# Side-chain substitutions in a minibinder against ribonuclease VapC

The site on ribonuclease VapC from Gemmatimonadota posed a problem of mixed chemistry. Its helices and a short loop presented nonpolar side chains, including phenylalanine, proline, methionine and leucine, among arginines, threonines and an aspartate. A binder had to cover the greasy surface while leaving the polar groups either in water or with suitable partners.

Target sequence: MILVDTSIVIEFARKPTMPVARVVLSRKPAVCGIVLAELYTGVRTDAERTDLEATLRLFGHVPIAEPVWELTGRVSGAMARRGTKIKFQDAAIAATAIHVGLPLWTRDSHFTWVHAEFPELVLFDESDT

Starting design, a helical minibinder of 64 residues: MSFKEKIEQELEELIEAVESGEAKTEDEIIDLILDFLDEVEEEADDSDDADGFISTLLRALKLI

Structure prediction before any mutation:
């Protein structure tokens, strides 16, 4: 199973390529609550909400367990001390992936910096389908 | 038959199978779509808009 960030869900909803569609349909990647919150923050109309909810039927869900919040702080703090501050939301997504042992699928290159600092964060390579 | 015409015909057949009450489980429909993607990838060349049919696949899934 694969964890996704918001960039993947938006790409799939707007203009999926065949590789992206194949992974979503064959692997049923999952979102966590941070990603859900980000997606719904972007919804401006009822039509957009309906489209988002239809899209999300193809995705799984991973809960954010309570221990994830301590790890989020560790990730966020470590990245800030390295001079590569990342958004708190991205730290929470990375910490969720580490905690549950799932690879993270993302278009955001900031996660390569997190991987360098926290090798237990594994990044999904869609060419490895 | 052109690439576009072949793909449109296969999409119509997939949609008809879902609508006719031959509708299978969601997993069976996903498997049909994955097989379709394999065929599109095999048939496509550099000049074909292979990605253009993905949106139609998404609509077919939403008919469920």
């Amino acid at each position: 199973m694969i964890l996704v960030d918001t960039s993947i869900v938006i790409e799939f909803a707007r203009k999926p390529t065949m590789p992206v569609a194949r992974v979503v349909l064959s692997r049923k990647p999952a979102v966590c609550g941070i990603v859900l919150a980000e997606l719904y923050t972007g919804v401006r109309t009822d039509a957009e909400r309906t489209d988002l909810e239809a899209t999300l039927r193809l995705f799984g869900h991973v809960p954010i367990a309570e221990p994830v919040w301590e790890l989020t702080g560790r990730v966020s703090g470590a990245m800030a001390r390295r001079g590569t501050k990342i958004k708190f939301q991205d730290a929470a997504i990375a910490a969720t992936a580490i905690h549950v042992g799932l690879p993270l699928w993302t278009r955001d290159s900031h996660f390569t910096w997190v991987h360098a600092e926290f090798p237990e964060l594994v990044l999904f390579d869609e060419s490895d389908t | 038959m052109s690439f576009k015409e072949k793909i449109e015909q296969e999409l119509e057949e997939l949609i008809e199978a879902v609508e006719s009450g031959e509708a299978k489980t969601e997993d069976e429909i996903i498997d049909l779509i994955l097989d379709f993607l394999d065929e599109v990838e095999e048939e496509a060349d550099d000049s074909d808009d292979a990605d253009g049919f993905i949106s139609t696949l998404l609509r077919a899934l939403k008919l469920i």

Every structure and binding outcome here was computed, and none was measured. Substitutions always refer to the binder, and each variant was built from and compared with the best design so far.

Round 1. Introducing Leu34Tyr gave a large decline in predicted binding. Leu34, on the binder's second helix, had packed against target Arg22, Leu25 and Ser26, whereas the variant could not be placed reliably on the target. A rigid ring tipped with a hydroxyl may have fitted poorly in a space that suited leucine.

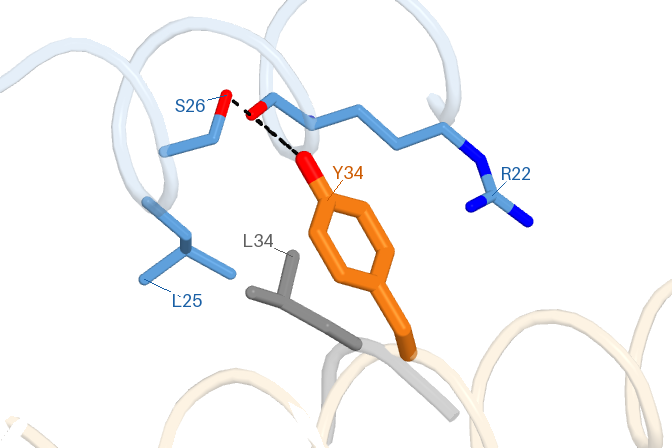
Leu34Tyr, with the old side chain in gray, the new one in orange, and target Arg22, Leu25 and Ser26 in blue. Dashes in these pictures mark polar contacts in a single prediction; the description keeps to bonds found in a majority of the models.

Round 2. For Leu37Tyr + Glu41Trp + Ile64Asn, the direction of predicted binding was downward. Binder Leu37 had rested on target Met18, Ala21 and Arg22, binder Glu41 had formed a salt bridge with that arginine, and binder Ile64 had grazed target Arg57. No dependable bound arrangement emerged. Added bulk and the lost charge pair were both plausible causes, but their effects could not be separated.

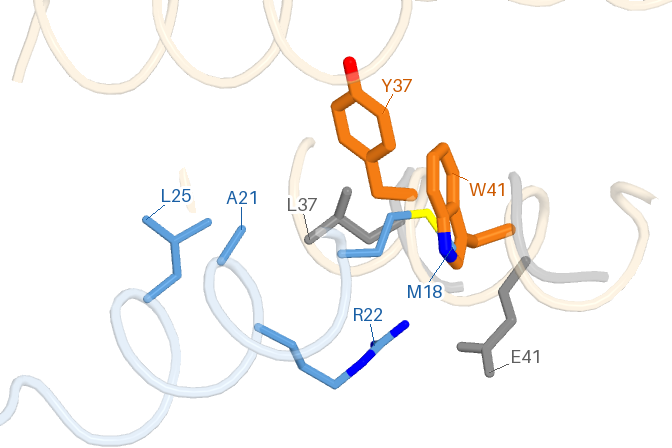
Leu37Tyr + Glu41Trp, overlaid on the earlier design's pose, with target Met18, Ala21, Arg22 and Leu25.

Round 3. The Leu37Trp variant was modelled as much the weaker binder, and its position on the target was uncertain. This time the change at position 37 stood alone. The result suggested that the space beside target Met18, Ala21 and Arg22 accommodated leucine but not a broad indole ring.

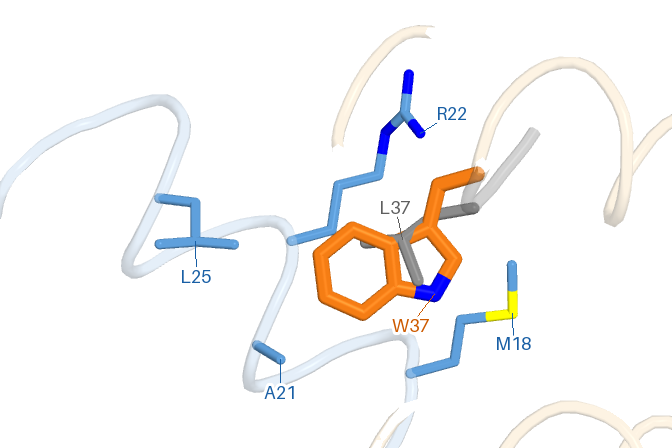
Leu37Trp beside target Met18, Ala21, Arg22 and Leu25.

Round 4. Introduced into the best design so far, Ile30Leu + Leu61Phe produced a loss in predicted binding. Binder Ile30 had touched target Leu25, and Leu61, on the binder's third helix, had met target Leu58. The variant had no well-defined placement. Keeping both positions hydrophobic was evidently not enough, although either change of shape could have been responsible.

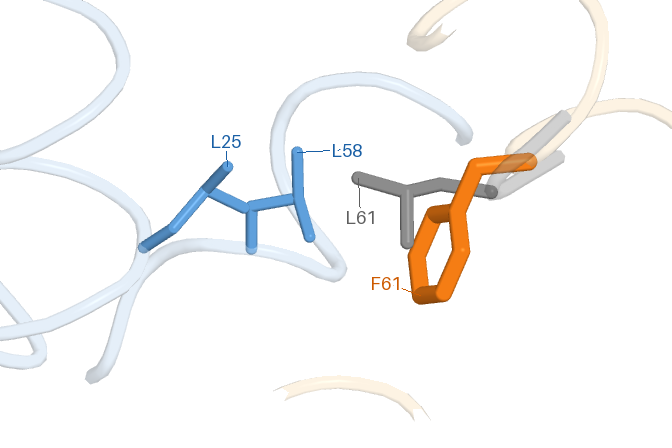
Leu61Phe with target Leu25 and Leu58.

Round 5. With Leu34Thr + Leu37Met + Leu58Tyr on the binder, computed binding was sharply down. Binder Leu34 and Leu37 had lain along the target helix from Met18 to Ser26, while binder Leu58 had covered target Phe12 and Pro16. No trustworthy complex was predicted. Replacing these leucines together probably disturbed the nonpolar face, but no single substitution could be blamed.

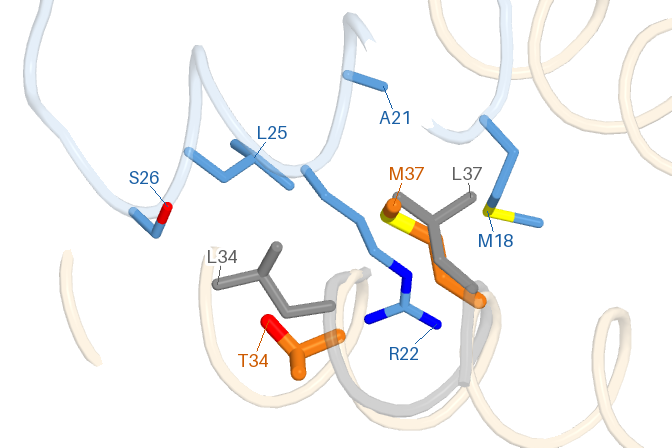
Leu34Thr + Leu37Met with target Met18, Ala21, Arg22, Leu25 and Ser26.

Round 6. Glu26Asp + Asp51Gln was predicted to leave the design less able to bind. Binder Glu26 had only brushed target Arg57, whereas binder Asp51 had packed against target Thr17 and hydrogen-bonded to the backbone of target Met18. A backbone partner has little freedom to move, so the longer glutamine may have overshot it. With a second substitution present and no reliable pose, this remained an inference.

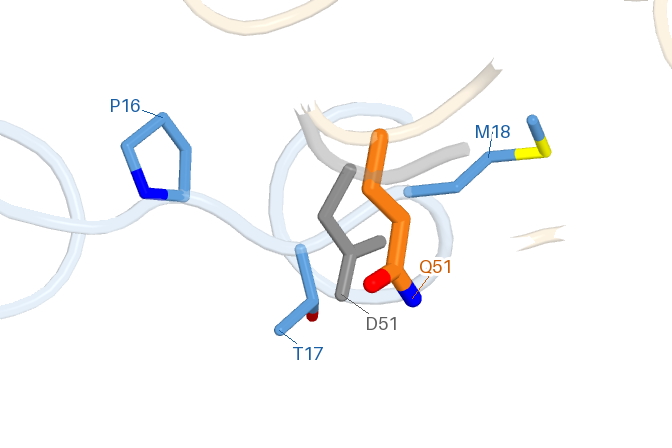
Asp51Gln near target Pro16, Thr17 and Met18.

Round 7. Introducing Ser55Ala + Leu58Phe gave an improvement in predicted binding. Binder Ser55 had made no lasting contact, but alanine settled against target Pro16. Binder Phe58 kept the leucine's contacts with target Phe12 and Pro16 and also reached target Ala21 and Leu25. Elsewhere, the backbone of binder Lys62 gained a hydrogen bond to target Arg57, and binder Leu34 lost touch with target Ser26. Fuller coverage of the nonpolar patch was the likely benefit, and both substitutions were carried forward.

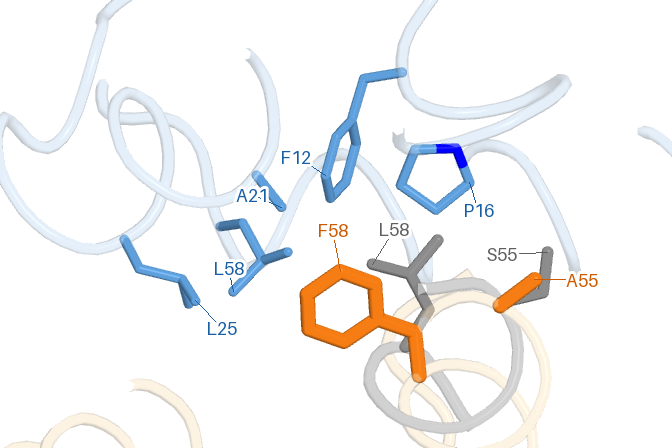
Ser55Ala + Leu58Phe with target Phe12, Pro16, Ala21, Leu25 and Leu58.

Round 8. For Leu34Phe + Asp38Asn, predicted binding moved steeply downward. Binder Leu34 had been resting on target Leu25, and binder Asp38 had formed a salt bridge with target Arg22, which a neutral amide cannot do. The variant found no convincing placement. The result was consistent with a ring fitting poorly at position 34, as in round 1, though the lost charge could also have mattered.

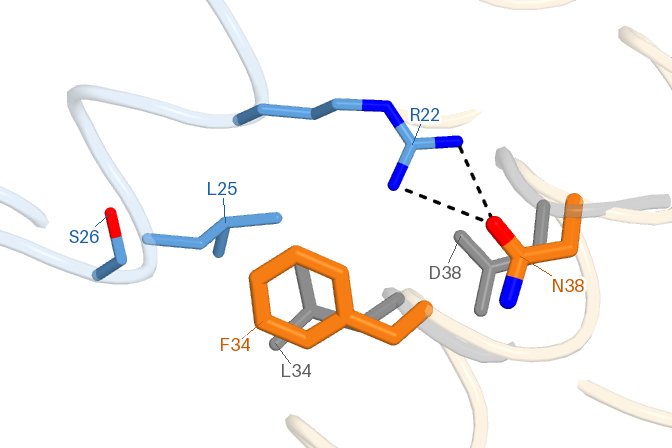
Leu34Phe + Asp38Asn with target Arg22, Leu25 and Ser26.

Round 9. The Ile30Thr + Asp51Asn + Ile54Val variant was modelled as neither clearly stronger nor weaker. Each new side chain kept its predecessor's partners: Thr30 met target Leu25, Asn51 met target Thr17 and the Met18 backbone, and Val54 met target Pro16 and Met18. Similar shapes probably allowed this. A new backbone hydrogen bond from binder Leu63 to target Thr55 and packing of binder Ile64 against target Ala13 brought no net advantage, and the variant was set aside.

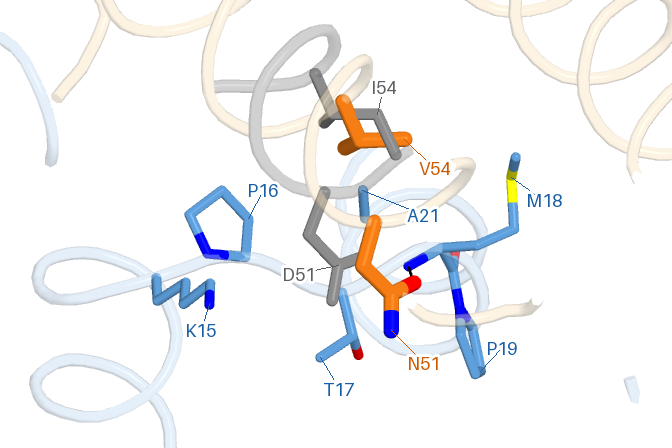
Asp51Asn + Ile54Val with target Lys15, Pro16, Thr17, Met18, Pro19 and Ala21.

Round 10. Introduced into the best design so far, Ile30Ser produced essentially no change in predicted binding. Serine only skimmed target Leu25, where isoleucine had packed, and the backbone of binder Leu63 again gained a hydrogen bond to target Thr55. Either the packing at position 30 contributed little or the new bond offset its loss. Isoleucine was retained.

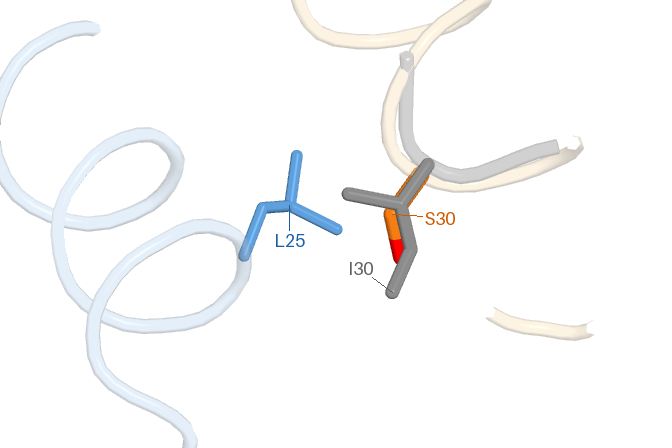
Ile30Ser beside target Leu25.

Round 11. With Glu12Arg + Ile54Val + Leu63Ser on the binder, computed binding was up. Position 12, on the binder's first helix, had no steady target partner before or after. Binder Val54 kept target Pro16 and Met18 and added Thr17. Binder Ser63 gave up the leucine's contact with target Leu58, and binder Ile64 left target Phe12 and Pro16. Meanwhile, binder Lys62 gained a salt bridge to target Asp51, packing against target Ala54 and a hydrogen bond to target Thr55. The end of the chain seemed to have traded nonpolar contacts for a better-seated lysine. No substitution could be credited alone, and all three were kept.

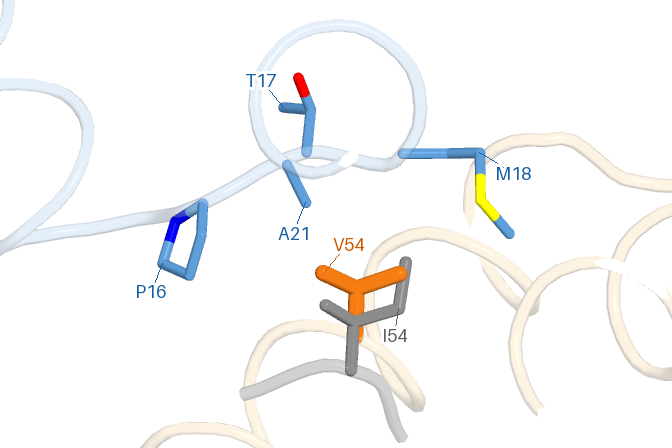
Ile54Val with target Pro16, Thr17, Met18 and Ala21.

Round 12. Asp51Tyr was predicted to leave the design far less able to bind. The binder's aspartate had sat against target Thr17 and accepted a hydrogen bond from the backbone of target Met18. With tyrosine, no credible pose was found. The ring was probably too large to bring an acceptor to the same spot.

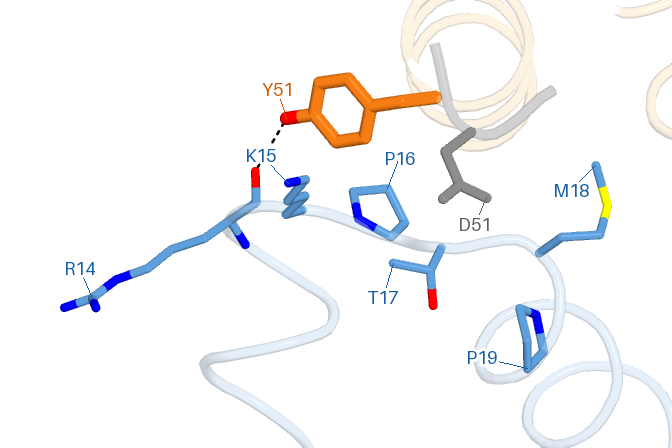
Asp51Tyr with the target stretch from Arg14 to Pro19.

Round 13. Introducing Asp51Asn gave an improvement in predicted binding, and it was carried forward. Asparagine preserved the packing against target Thr17 and the hydrogen bond to the target's Met18 backbone, so the contacts alone did not explain the gain. A neutral amide of the same reach may have cost less to remove from water than a carboxylate. The same substitution had been part of the level result in round 9, with different companions and on an earlier design.

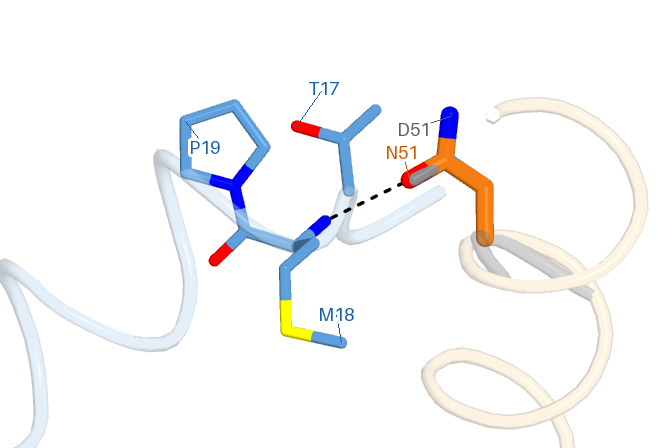
Asp51Asn with target Thr17, Met18 and Pro19.

Round 14. For Leu37Arg + Lys62Arg + Ile64Val, the direction of predicted binding was strongly downward. Binder Leu37 had lain against target Met18 and Arg22. Binder Lys62 had engaged target Asp51, Ala54, Thr55 and the Ala13 backbone, while binder Ile64 had scarcely reached target Arg57. The variant's placement was unresolved. Arginine at 37 may have put positive charge beside target Arg22, and arginine at 62 may have fitted the lysine's partners poorly, but neither was tested alone.

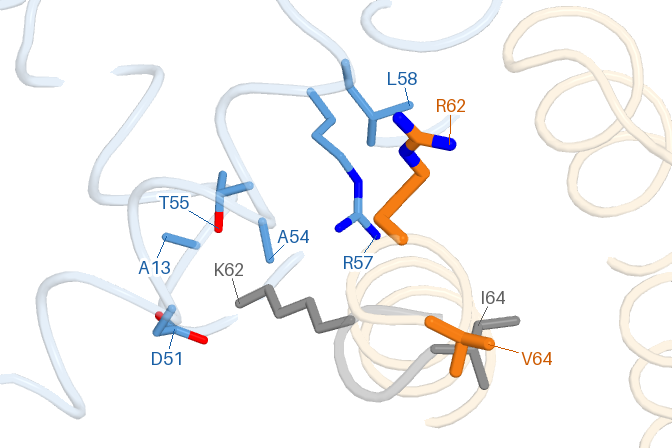
Lys62Arg + Ile64Val, overlaid on the earlier design's pose, with target Ala13, Asp51, Ala54, Thr55, Arg57 and Leu58.

Round 15. The Met1Gln + Ser2Thr + Phe3Gly variant was modelled as the stronger binder and became the best design so far. None of these amino-terminal positions held a steady contact with the target before or after, and binder Glu41 lost its packing against target Met18. The contacts did not account for the gain.

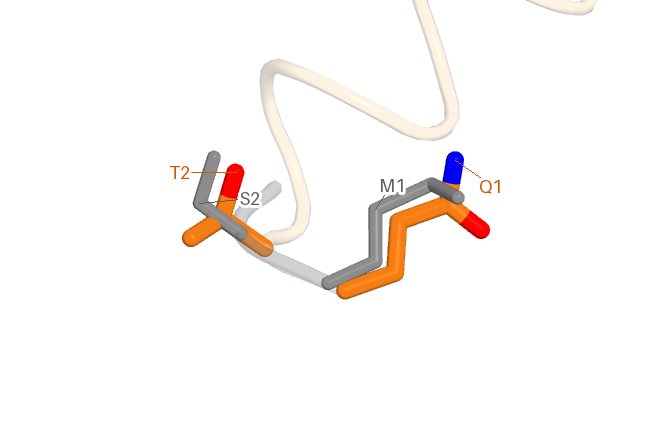
Met1Gln + Ser2Thr, with no target residue near enough to draw.

Round 16. Introduced into the best design so far, Lys4Met + Leu11Phe + Ile30Thr produced a large loss in predicted binding. Binder positions 4 and 11 stayed out of the interface, and threonine at 30 still met target Leu25, so the contacts offered no explanation. Because Ile30Thr had been tolerated in round 9, a disturbance of the binder's own fold through its first helix was one possibility.

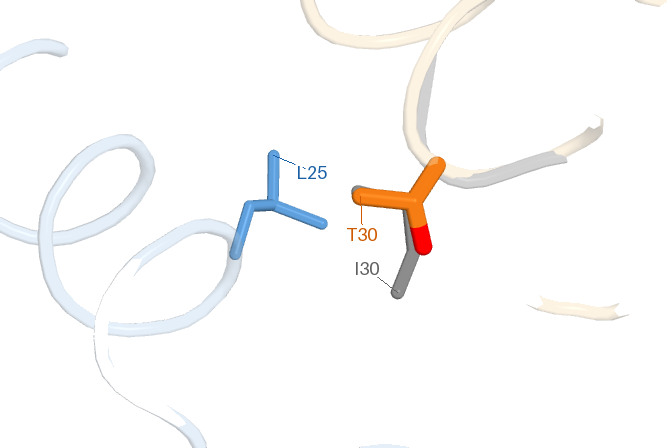
Ile30Thr beside target Leu25.

Round 17. With Leu14Phe + Glu16Gly on the binder, computed binding was far down. Neither first-helix position engaged the target in either design, so the cause was presumably indirect. Phenylalanine may have crowded the binder's core, or glycine may have loosened the helix.

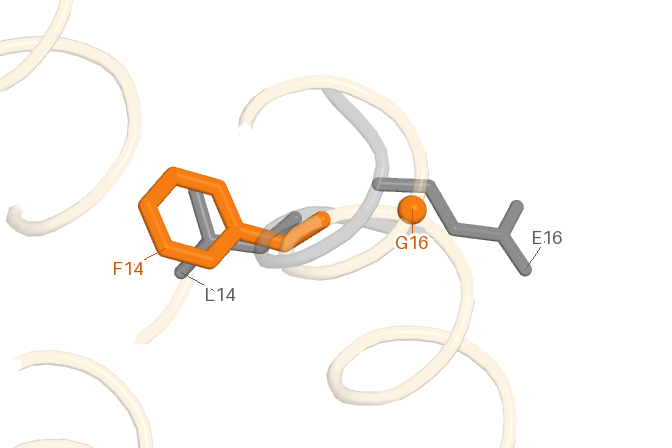
Leu14Phe + Glu16Gly, with no target residue close enough to show.

The best design overall came from round 15. It carried Met1Gln + Ser2Thr + Phe3Gly + Glu12Arg + Asp51Asn + Ile54Val + Ser55Ala + Leu58Phe + Leu63Ser. Its interface was modelled with confidence, and its predicted binding was far better than that of the starting design.

Final sequence: QTGKEKIEQELRELIEAVESGEAKTEDEIIDLILDFLDEVEEEADDSDDANGFVATLFRALKSI

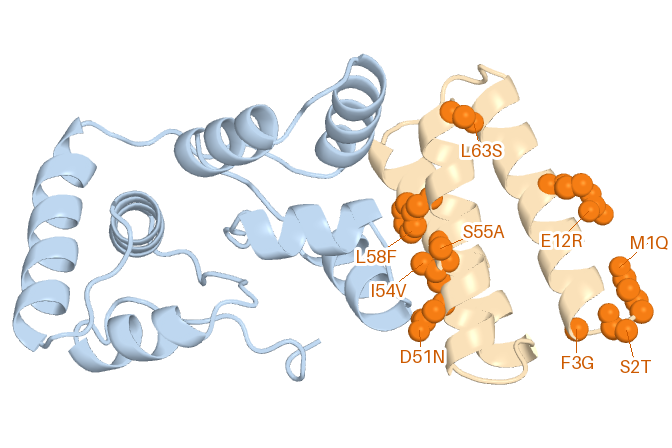
The whole final complex, with the target in pale blue, the binder in pale orange and side chains that differ from the start as orange spheres.

The predictions favored a nonpolar face, built from the binder's second and third helices, with polar anchors around it. On the second helix, this meant leucines at 34 and 37, supported by Ile33 and Val40, lying along target Met18, Arg22 and Leu25. Acidic side chains at binder 38 and 41 paired with target Arg22. Binder position 30 was more forgiving, as serine there was about as good as isoleucine.

On the third helix, the predictions favored a short hydrogen-bond acceptor at 51, preferably asparagine, for the backbone of target Met18. They also favored valine at 54 against target Pro16 to Met18, alanine at 55, and phenylalanine at 58 across target Phe12, Pro16, Ala21, Leu25 and Leu58, although each of these arrived with other substitutions. Lysine at binder 62 supplied the polar links to target Asp51, Thr55 and the Ala13 backbone.

The clearest things to avoid, by prediction, were large aromatic side chains at binder 34, 37 and 51. Combined substitutions also argued, less directly, against removing the acids at 38 and 41, placing arginine at 37 or 62, and putting phenylalanine or glycine into the middle of the first helix, even where it made no contact with the target.